The target is a DUF6841 domain-containing protein from Actinomycetospora.

Target sequence: MDTSDVTTWFDAYLDLFVALGRGDRDDVEAILDFYGVPMLLSAPGASGWLHASDQVVGVIRGQVEALRHAGFDRTVVEDAQTVLLNDSCARHEGRFLRLTADATVIADFRASYLIADGPEGPRIAALVVGSQSPAKGAA

Starting minibinder sequence: NEERRRRRRELIEERRRRAREVIKELAEESGGEESEELEEEMEQFMDLFLALFEAQFKDIDDDEGSDKALKIYEVFFKVLLRILKNMYRR

Predicted starting complex, target first:
């Protein structure tokens, strides 16, 4: 796979996530076309593996339902970067802003996706949500 | 604002405690000889689920004292409990 393939694939994932988060679609299980099982999930304070499709779908359902209650409208991606690590694996990362229709910021975070090509095509093998705003609390 | 942040932390801690009680009950009902392993699996899932949420939504409440942020936390815990029950009773 090349960088254009990864970017096109990731944009399709993002379109699906946005449709789910807006409530335009109800089939959260469709994210398994993009997320692998098992996969590594890491955020400040906790890292570990999601071992089953129900766990992966469950994590995404939690985000989707929270976004629906928050009035989520769209995701804006800034500083996107894709790096091919080998011929079957890429790292895709950027800054993700989740906005309401009137552009209120619901979330602003950096995330890194490890995307590995397998028998059924590319899948997210790891998601690392890394960015906090340390400037607010850092001395 | 400090009192509001304190109440939010207390609510989150109570919800975590209730979720652990549900996890223990589900592990005992569904796990049989593997009850302890199921409990650990569910607790790990809960920790990951909540850490991801906190990393993405942590600042919603800071400027407005909004019931909206508390409502979103409640939705998230309801979804967590539903997911746990569905995974371990089916």
């Amino acid at each position: 796979m090349d960088t254009s393939d990864v970017t096109t694939w990731f944009d399709a994932y993002l379109d699906l996530f946005v449709a789910l988060g807006r409530g335009d679609r109800d089939d959260v299980e469709a994210i398994l076309d993009f997320y692998g099982v098992p996969m590594l999930l890491s955020a400040p304070g906790a890292s570990g593996w999601l071992h089953a499709s129900d766990q992966v779908v469950g994590v995404i359902r939690g985000q989707v339902e929270a976004l629906r209650h928050a009035g989520f409208d769209r995701t804006v991606v800034e500083d996107a970067q894709t790096v091919l690590l080998n011929d079957s694996c890429a790292r895709h990362e950027g800054r993700f802003l989740r906005l309401t229709a009137d552009a209120t910021v619901i979330a602003d975070f950096r995330a890194s996706y490890l995307i590995a090509d397998g028998p059924e095509g590319p899948r997210i093998a790891a998601l690392v949500v890394g960015s906090q705003s340390p400037a607010k609390g850092a001395a | 604002n400090e009192e509001r942040r304190r109440r939010r932390r207390e609510l989150i801690e109570e919800r975590r405690r209730r979720a652990r009680e549900v996890i223990k009950e589900l592990a005992e009902e569904s796990g049989g000889e593997e009850s302890e392993e199921l409990e650990e699996e569910m607790e790990q899932f809960m920790d990951l689920f909540l850490a991801l949420f906190e990393a993405q939504f942590k600042d919603i409440d800071d400027d407005e004292g909004s019931d909206k942020a508390l409502k979103i936390y409640e939705v998230f815990f309801k979804v967590l409990l539903r997911i746990l029950k569905n995974m371990y009773r089916r």

All structures and binding changes described here are computational predictions, not experimental observations.

## Design 1

Gln44→Asn + Leu48→Ile + Met87→Gln alters a marginal binder contact, a leucine against target Ala46, Ser47 and Gly48, and a methionine against target Asp54 and Gln55. The modelled interface deteriorates. Ile48 trades target Ala46 for Leu41, Asn44 has no stable partner, and Gln87 only grazes the target, so reduced packing may contribute.

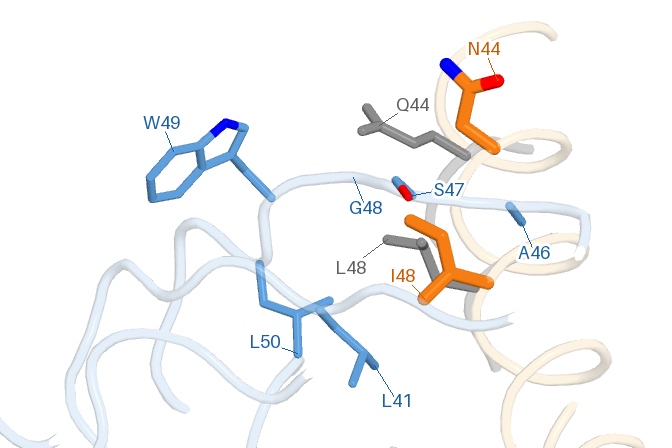
Leu48→Ile and Gln44→Asn near target Leu41 and Ala46 through Leu50, with old side chains gray, new ones orange and target residues blue. Here and below, any dashes link polar atoms that lie close in one sampled model; the text goes by what most predictions agree on, which may be fewer bonds.

## Design 2

In Leu52→Tyr + Ile72→Phe + Val75→Leu, the old residues touch target Leu41, Gln63 and Val129; Ala70; and Glu65 and His69, respectively. Computed binding goes down. Tyr52 hydrogen-bonds to target Gln63, but binder Phe49 and Phe76 leave target Gly62. The added bulk may prevent close seating.

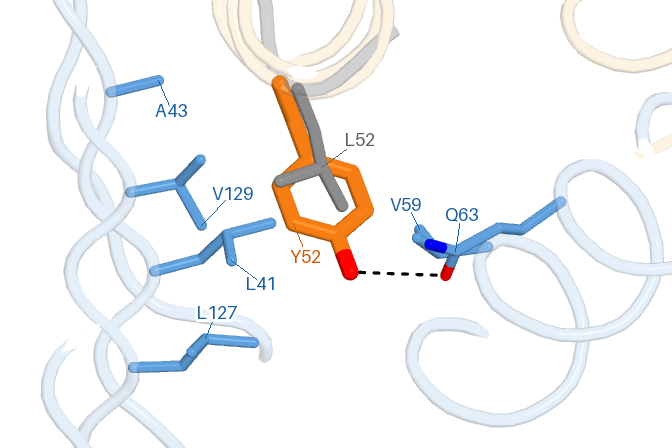
Leu52→Tyr among target Leu41, Val59, Gln63 and Val129.

## Design 3

Phe45→Tyr + Asp47→Asn + Leu48→Phe changes the ring on target Leu50, Gln55 and Val59, a residue skimming target Ala46, and the leucine from design 1. The combination is computed to be unfavorable. Tyr45 adds hydrogen bonds to the target backbone and Phe48 reaches target Leu50, so the contacts do not explain the decline.

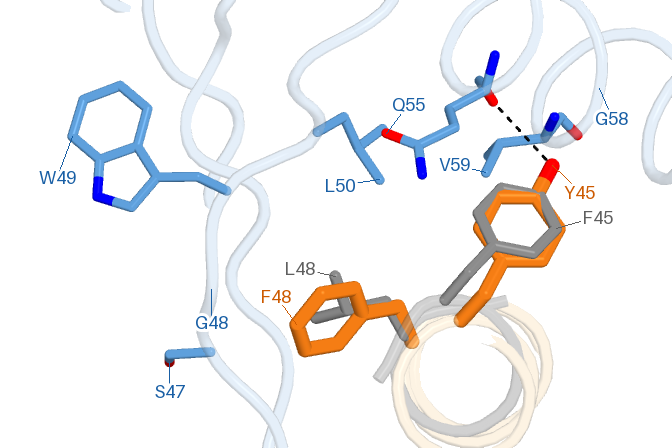
Leu48→Phe and Phe45→Tyr beside target Ser47, Leu50, Gln55 and Val59.

## Design 4

Ala55→Leu + Lys68→Ile + Ile83→Met replaces an alanine on target Pro44 and Val129, an unengaged lysine, and an isoleucine on target Gly58. The modelled interface deteriorates. Leu55 adds target Gly130, but binder Arg82 now lies near target Arg61, a possible source of charge repulsion.

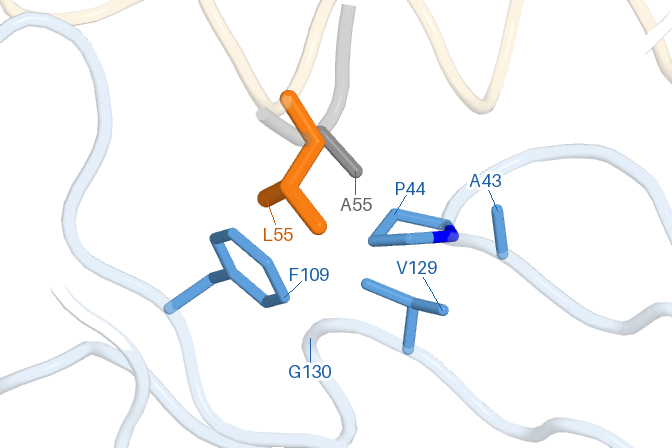
Ala55→Leu near target Pro44, Val129 and Gly130.

## Design 5

Before Gln44→Leu + Phe57→Ile + Ile83→Tyr, the glutamine brushes target Gly48 and Trp49, the loop phenylalanine rests on target Ile106, and the isoleucine meets target Gly58. Computed binding falls. Ile57 hardly reaches Ile106, while binder Ala55 and Met87 lose some packing, which may outweigh gains elsewhere.

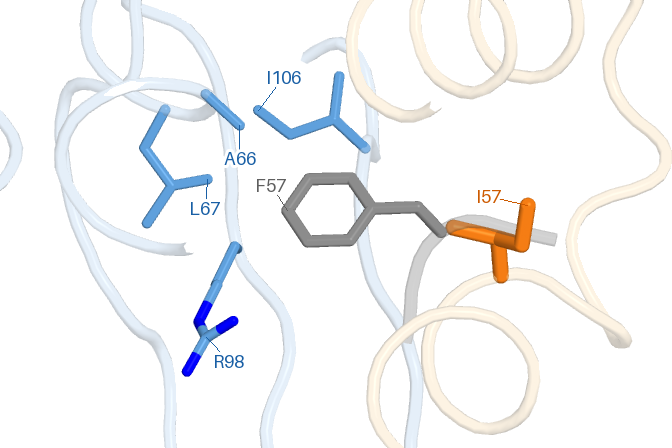
Phe57→Ile near target Ala66, Leu67 and Ile106.

## Design 6

Glu41→Leu + Leu48→Phe + Ala51→Arg involves a hydrogen-bond partner of target Gln55, the leucine on target Ala46 through Gly48, and an alanine just off target Ala43, Pro44 and Ala46. The modelled interface deteriorates sharply. The hydrogen bond disappears, Arg51 presses on target Gly45, and binder Phe45 loses its packing. Larger side chains may be levering the helix away.

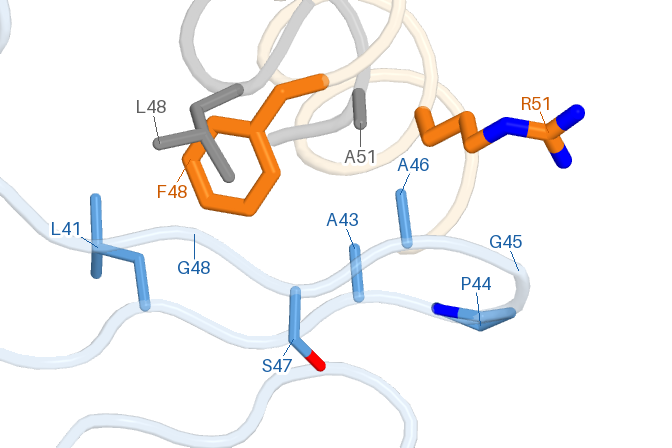
Leu48→Phe and Ala51→Arg along target Leu41 and Ala43 through Gly48.

## Design 7

Phe45→Gln + Phe49→Tyr + Arg82→Glu changes two rings sharing target Val59 and an arginine salt-bridged to target Glu65. The result is computed to be unfavorable. Gln45 makes only glancing contact, Tyr49 loses target Gly62, and the salt bridge is gone. Lost hydrophobic burial at binder position 45 is a plausible cause.

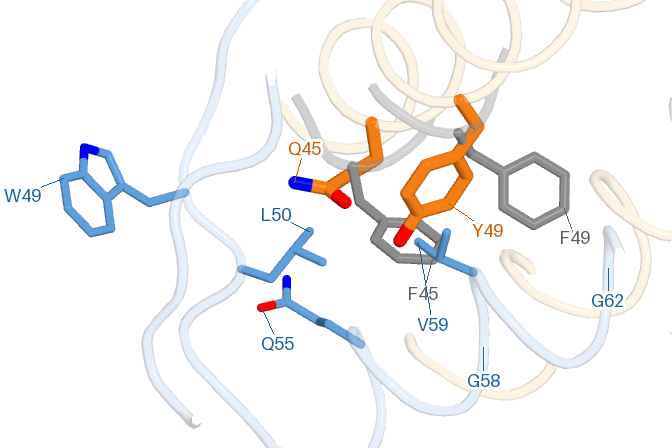
Phe45→Gln and Phe49→Tyr near target Leu50, Gln55, Val59 and Gly62.

## Design 8

In Gln56→Thr + Ala69→Asn + Ile83→Phe, the glutamine hydrogen-bonds to target Arg98 and touches Phe109, the alanine has no regular partner, and the isoleucine sits on target Gly58. The modelled interface improves, and this becomes the running best.

Thr56 hydrogen-bonds to target Gln63 and packs against Phe109 and Val129, while Phe83 extends to target Asp54 and Gln55. Binder Lys58 gains a backbone hydrogen bond with target Ile106. Threonine's hydroxyl and methyl may suit this partly polar site, though no swap is tested alone.

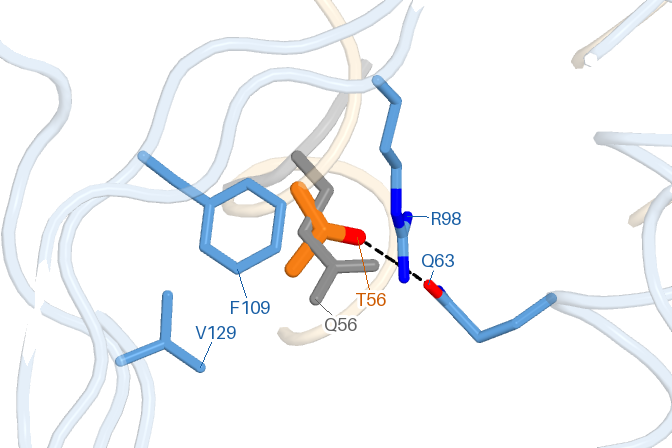
Gln56→Thr among target Gln63, Arg98, Phe109 and Val129.

## Design 9

Glu41→Thr + Ala51→Phe + Val79→Met, made on design 8, alters light contacts with target Gln55 and the Pro44 loop, plus a valine on target Arg61, Gly62 and Glu65. Computed binding drops steeply. Phe51 meets target Gly45 and Ala46, Met79 leaves Gly62, and binder Arg82 loses its salt bridge. As in design 6, bulk at position 51 may disturb the fit.

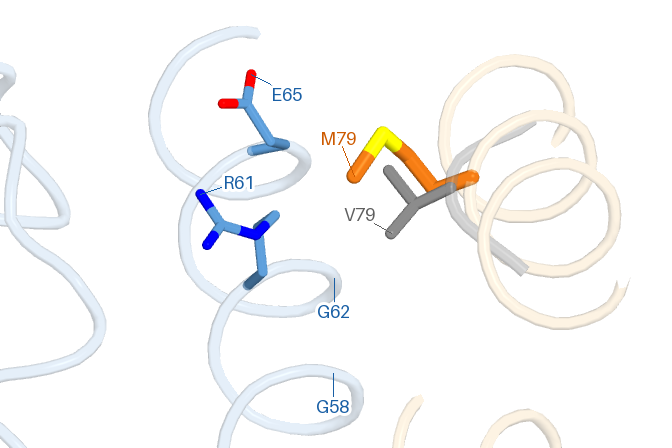
Val79→Met near target Arg61, Gly62 and Glu65.

## Design 10

Leu48→Ile + Phe49→Leu + Leu52→Arg changes residues covering target Ala46 through Gly48; Val59 and Gly62; and Leu41 and Gln63, respectively. The set is computed to be strongly unfavorable. No reliable bound arrangement emerges, so new contacts cannot be assigned. A charge beside hydrophobic target Leu41 is a likely liability.

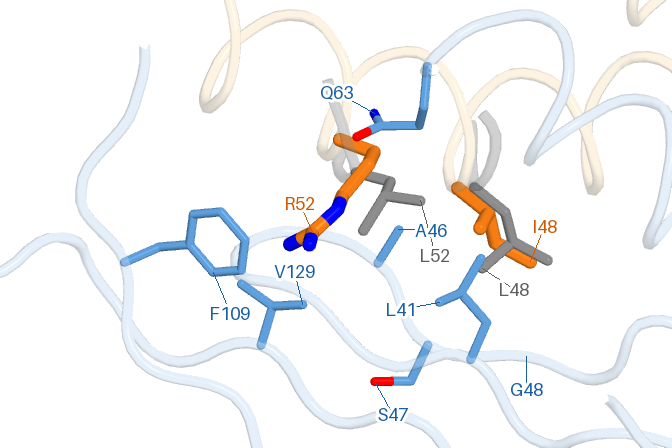
Leu52→Arg and Leu48→Ile, overlaid on the earlier design's pose, near target Leu41, Ser47 and Gln63.

## Design 11

Leu48→Val + Leu52→Met + Arg82→Glu revisits the same two leucines and the partner of target Glu65. Computed binding is essentially unchanged. Val48 and Met52 both touch target Leu41, and Met52 reaches Val129, suggesting that other aliphatic side chains can serve here. Glu82 makes no lasting contact, so the salt bridge appears dispensable in this combination.

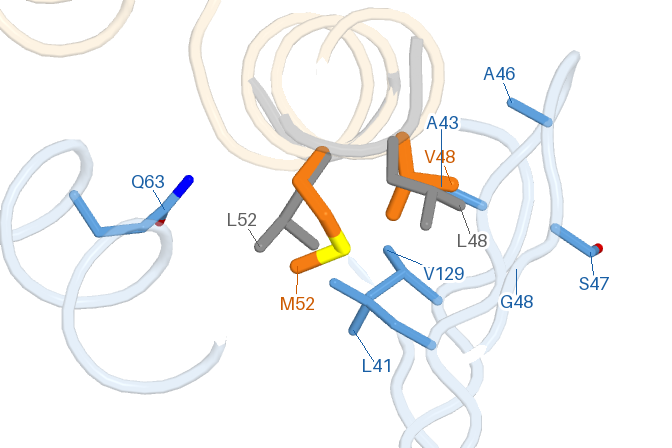
Leu48→Val and Leu52→Met near target Leu41, Ala46 and Val129.

## Design 12

Phe45→Gln + Leu52→Lys + Phe53→Glu replaces the ring on target Leu50, Gln55, Gly58 and Val59, the leucine on target Leu41 and Gln63, and a ring at the edge of Gln63. The modelled interface deteriorates severely, and the binder's placement becomes uncertain. Making these hydrophobic positions polar probably removes the burial that holds the helix down.

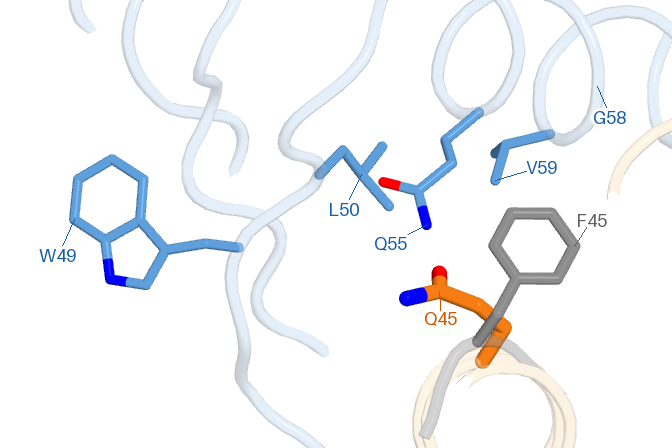
Phe45→Gln, overlaid on the earlier design's pose, near target Leu50, Gln55 and Val59.

## Design 13

In Phe49→Tyr + Lys58→Phe + Met87→Ile, the old residues contact target Val59 and Gly62, the Ile106 backbone, and Asp54, respectively. Computed binding holds about level. These contacts all persist, and Phe58 adds packing on target Val105 and Ile106. Backbone pairing needs no particular side chain, which may explain the tolerance at position 58.

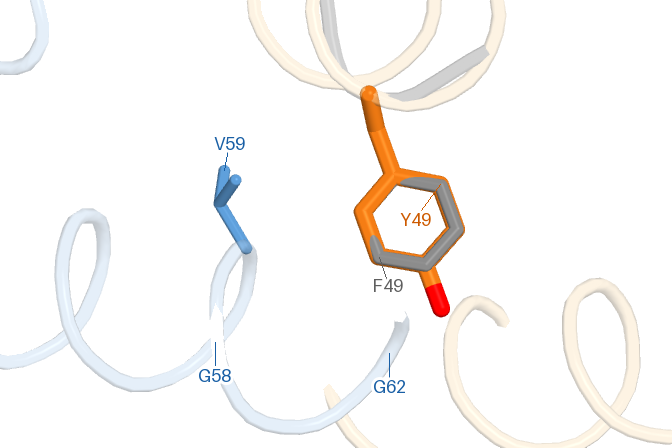
Phe49→Tyr beside target Gly58, Val59 and Gly62.

## Design 14

Phe49→Tyr + Phe57→Leu + Ile72→Ala changes the ring on target Val59 and Gly62, the loop ring on target Ala66, Leu67 and Ile106, and an isoleucine on target Ala70. The combination is computed to be roughly neutral. Tyr49 keeps its partners, Ala72 shifts to Ala66, and Leu57 retains only slight contact. The loop ring's packing seems nonessential here.

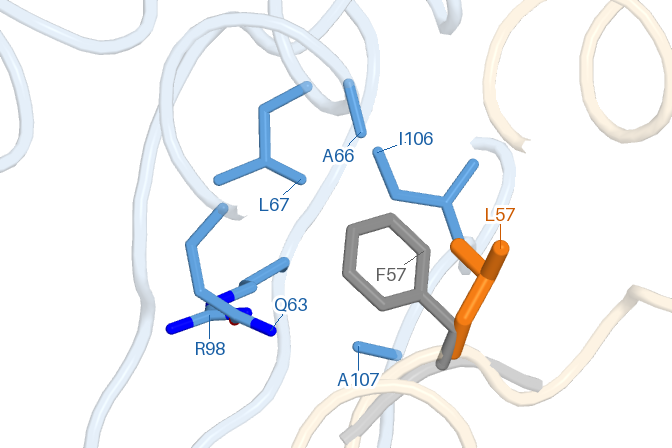
Phe57→Leu near target Ala66, Leu67, Ile106 and Ala107.

## Design 15

Phe57→Trp + Asp59→Tyr + Phe83→Met alters that loop ring again, an aspartate brushing target Gln132, and the ring on target Asp54, Gln55 and Gly58. The modelled interface changes little. Trp57 keeps the same packing partners, Tyr59 finds none, and Met83 lies on target Gly58 and Arg61. Little new surface seems to be engaged.

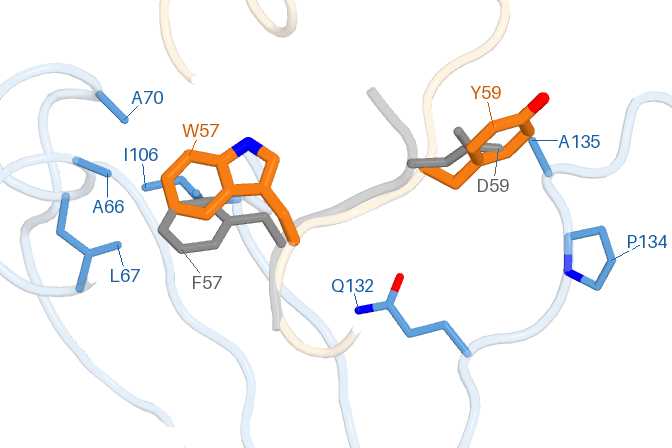
Phe57→Trp and Asp59→Tyr near target Ala66, Leu67, Ile106 and Gln132.

## Design 16

Ala51→Ser + Phe76→Ala + Phe83→Gly changes the alanine beside the target's Pro44 loop and two rings, one on target Gly62, Gln63 and Ala66, the other on target Asp54, Gln55 and Gly58. Computed binding goes up, making this the running best.

Ser51 touches lightly, and Ala76 and Gly83 have no stable target contacts. However, binder Leu48 gains target Leu41 and Leu50, and binder Phe53 gains target Ala66. Removing bulk from the binder's third helix may let its second settle closer, although the swaps cannot be credited separately.

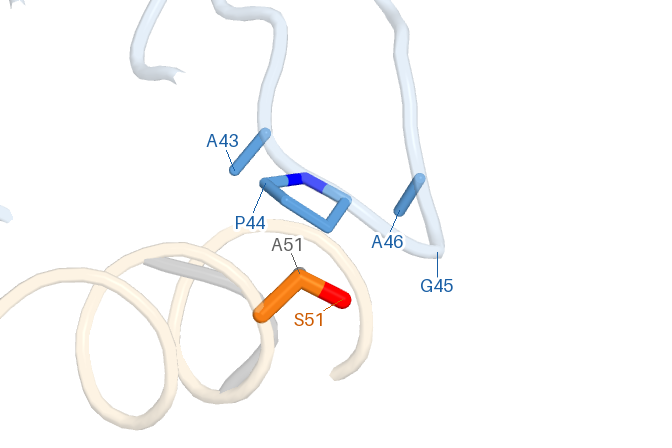
Ala51→Ser beside target Ala43, Pro44, Gly45 and Ala46.

## Overall best design

Design 16 is the overall best, with a confidently modelled interface and better predicted binding than the start. It carries Ala51→Ser + Gln56→Thr + Ala69→Asn + Phe76→Ala + Ile83→Gly, the last by way of phenylalanine.

Final sequence: NEERRRRRRELIEERRRRAREVIKELAEESGGEESEELEEEMEQFMDLFLSLFEATFKDIDDDEGSDKNLKIYEVAFKVLLRGLKNMYRR

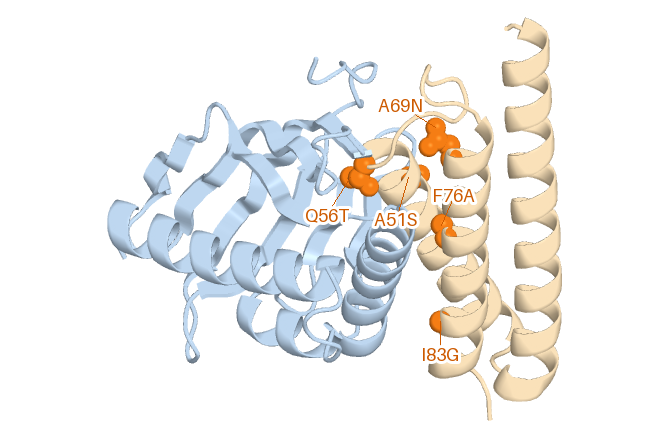
The final complex, with the target pale blue, the binder pale orange and side chains that differ from the start as orange spheres.

## What the predictions favor

Because swaps come in groups, these preferences are inferences. The predictions favor a hydrophobic face on the binder's second helix: Phe45 and an aromatic residue at 49 over target Val59, with medium aliphatic residues at 48 and 52 against target Leu41. They also favor a small residue at 51 beside the target's Pro44 loop, Thr56 hydrogen-bonded to target Gln63, and backbone pairing between binder position 58 and target Ile106.

On the third helix, the best design keeps Val75 and Val79 against target Glu65 and has small residues at 76 and 83. The ring at 57 and the Arg82 salt bridge appear negotiable.

The predictions disfavor polar replacements at 45 and charge at 52. Designs with a bulky residue at 51 also fare poorly, though both lose Glu41 as well. Extra contacts from larger side chains do not reliably improve the modelled interface.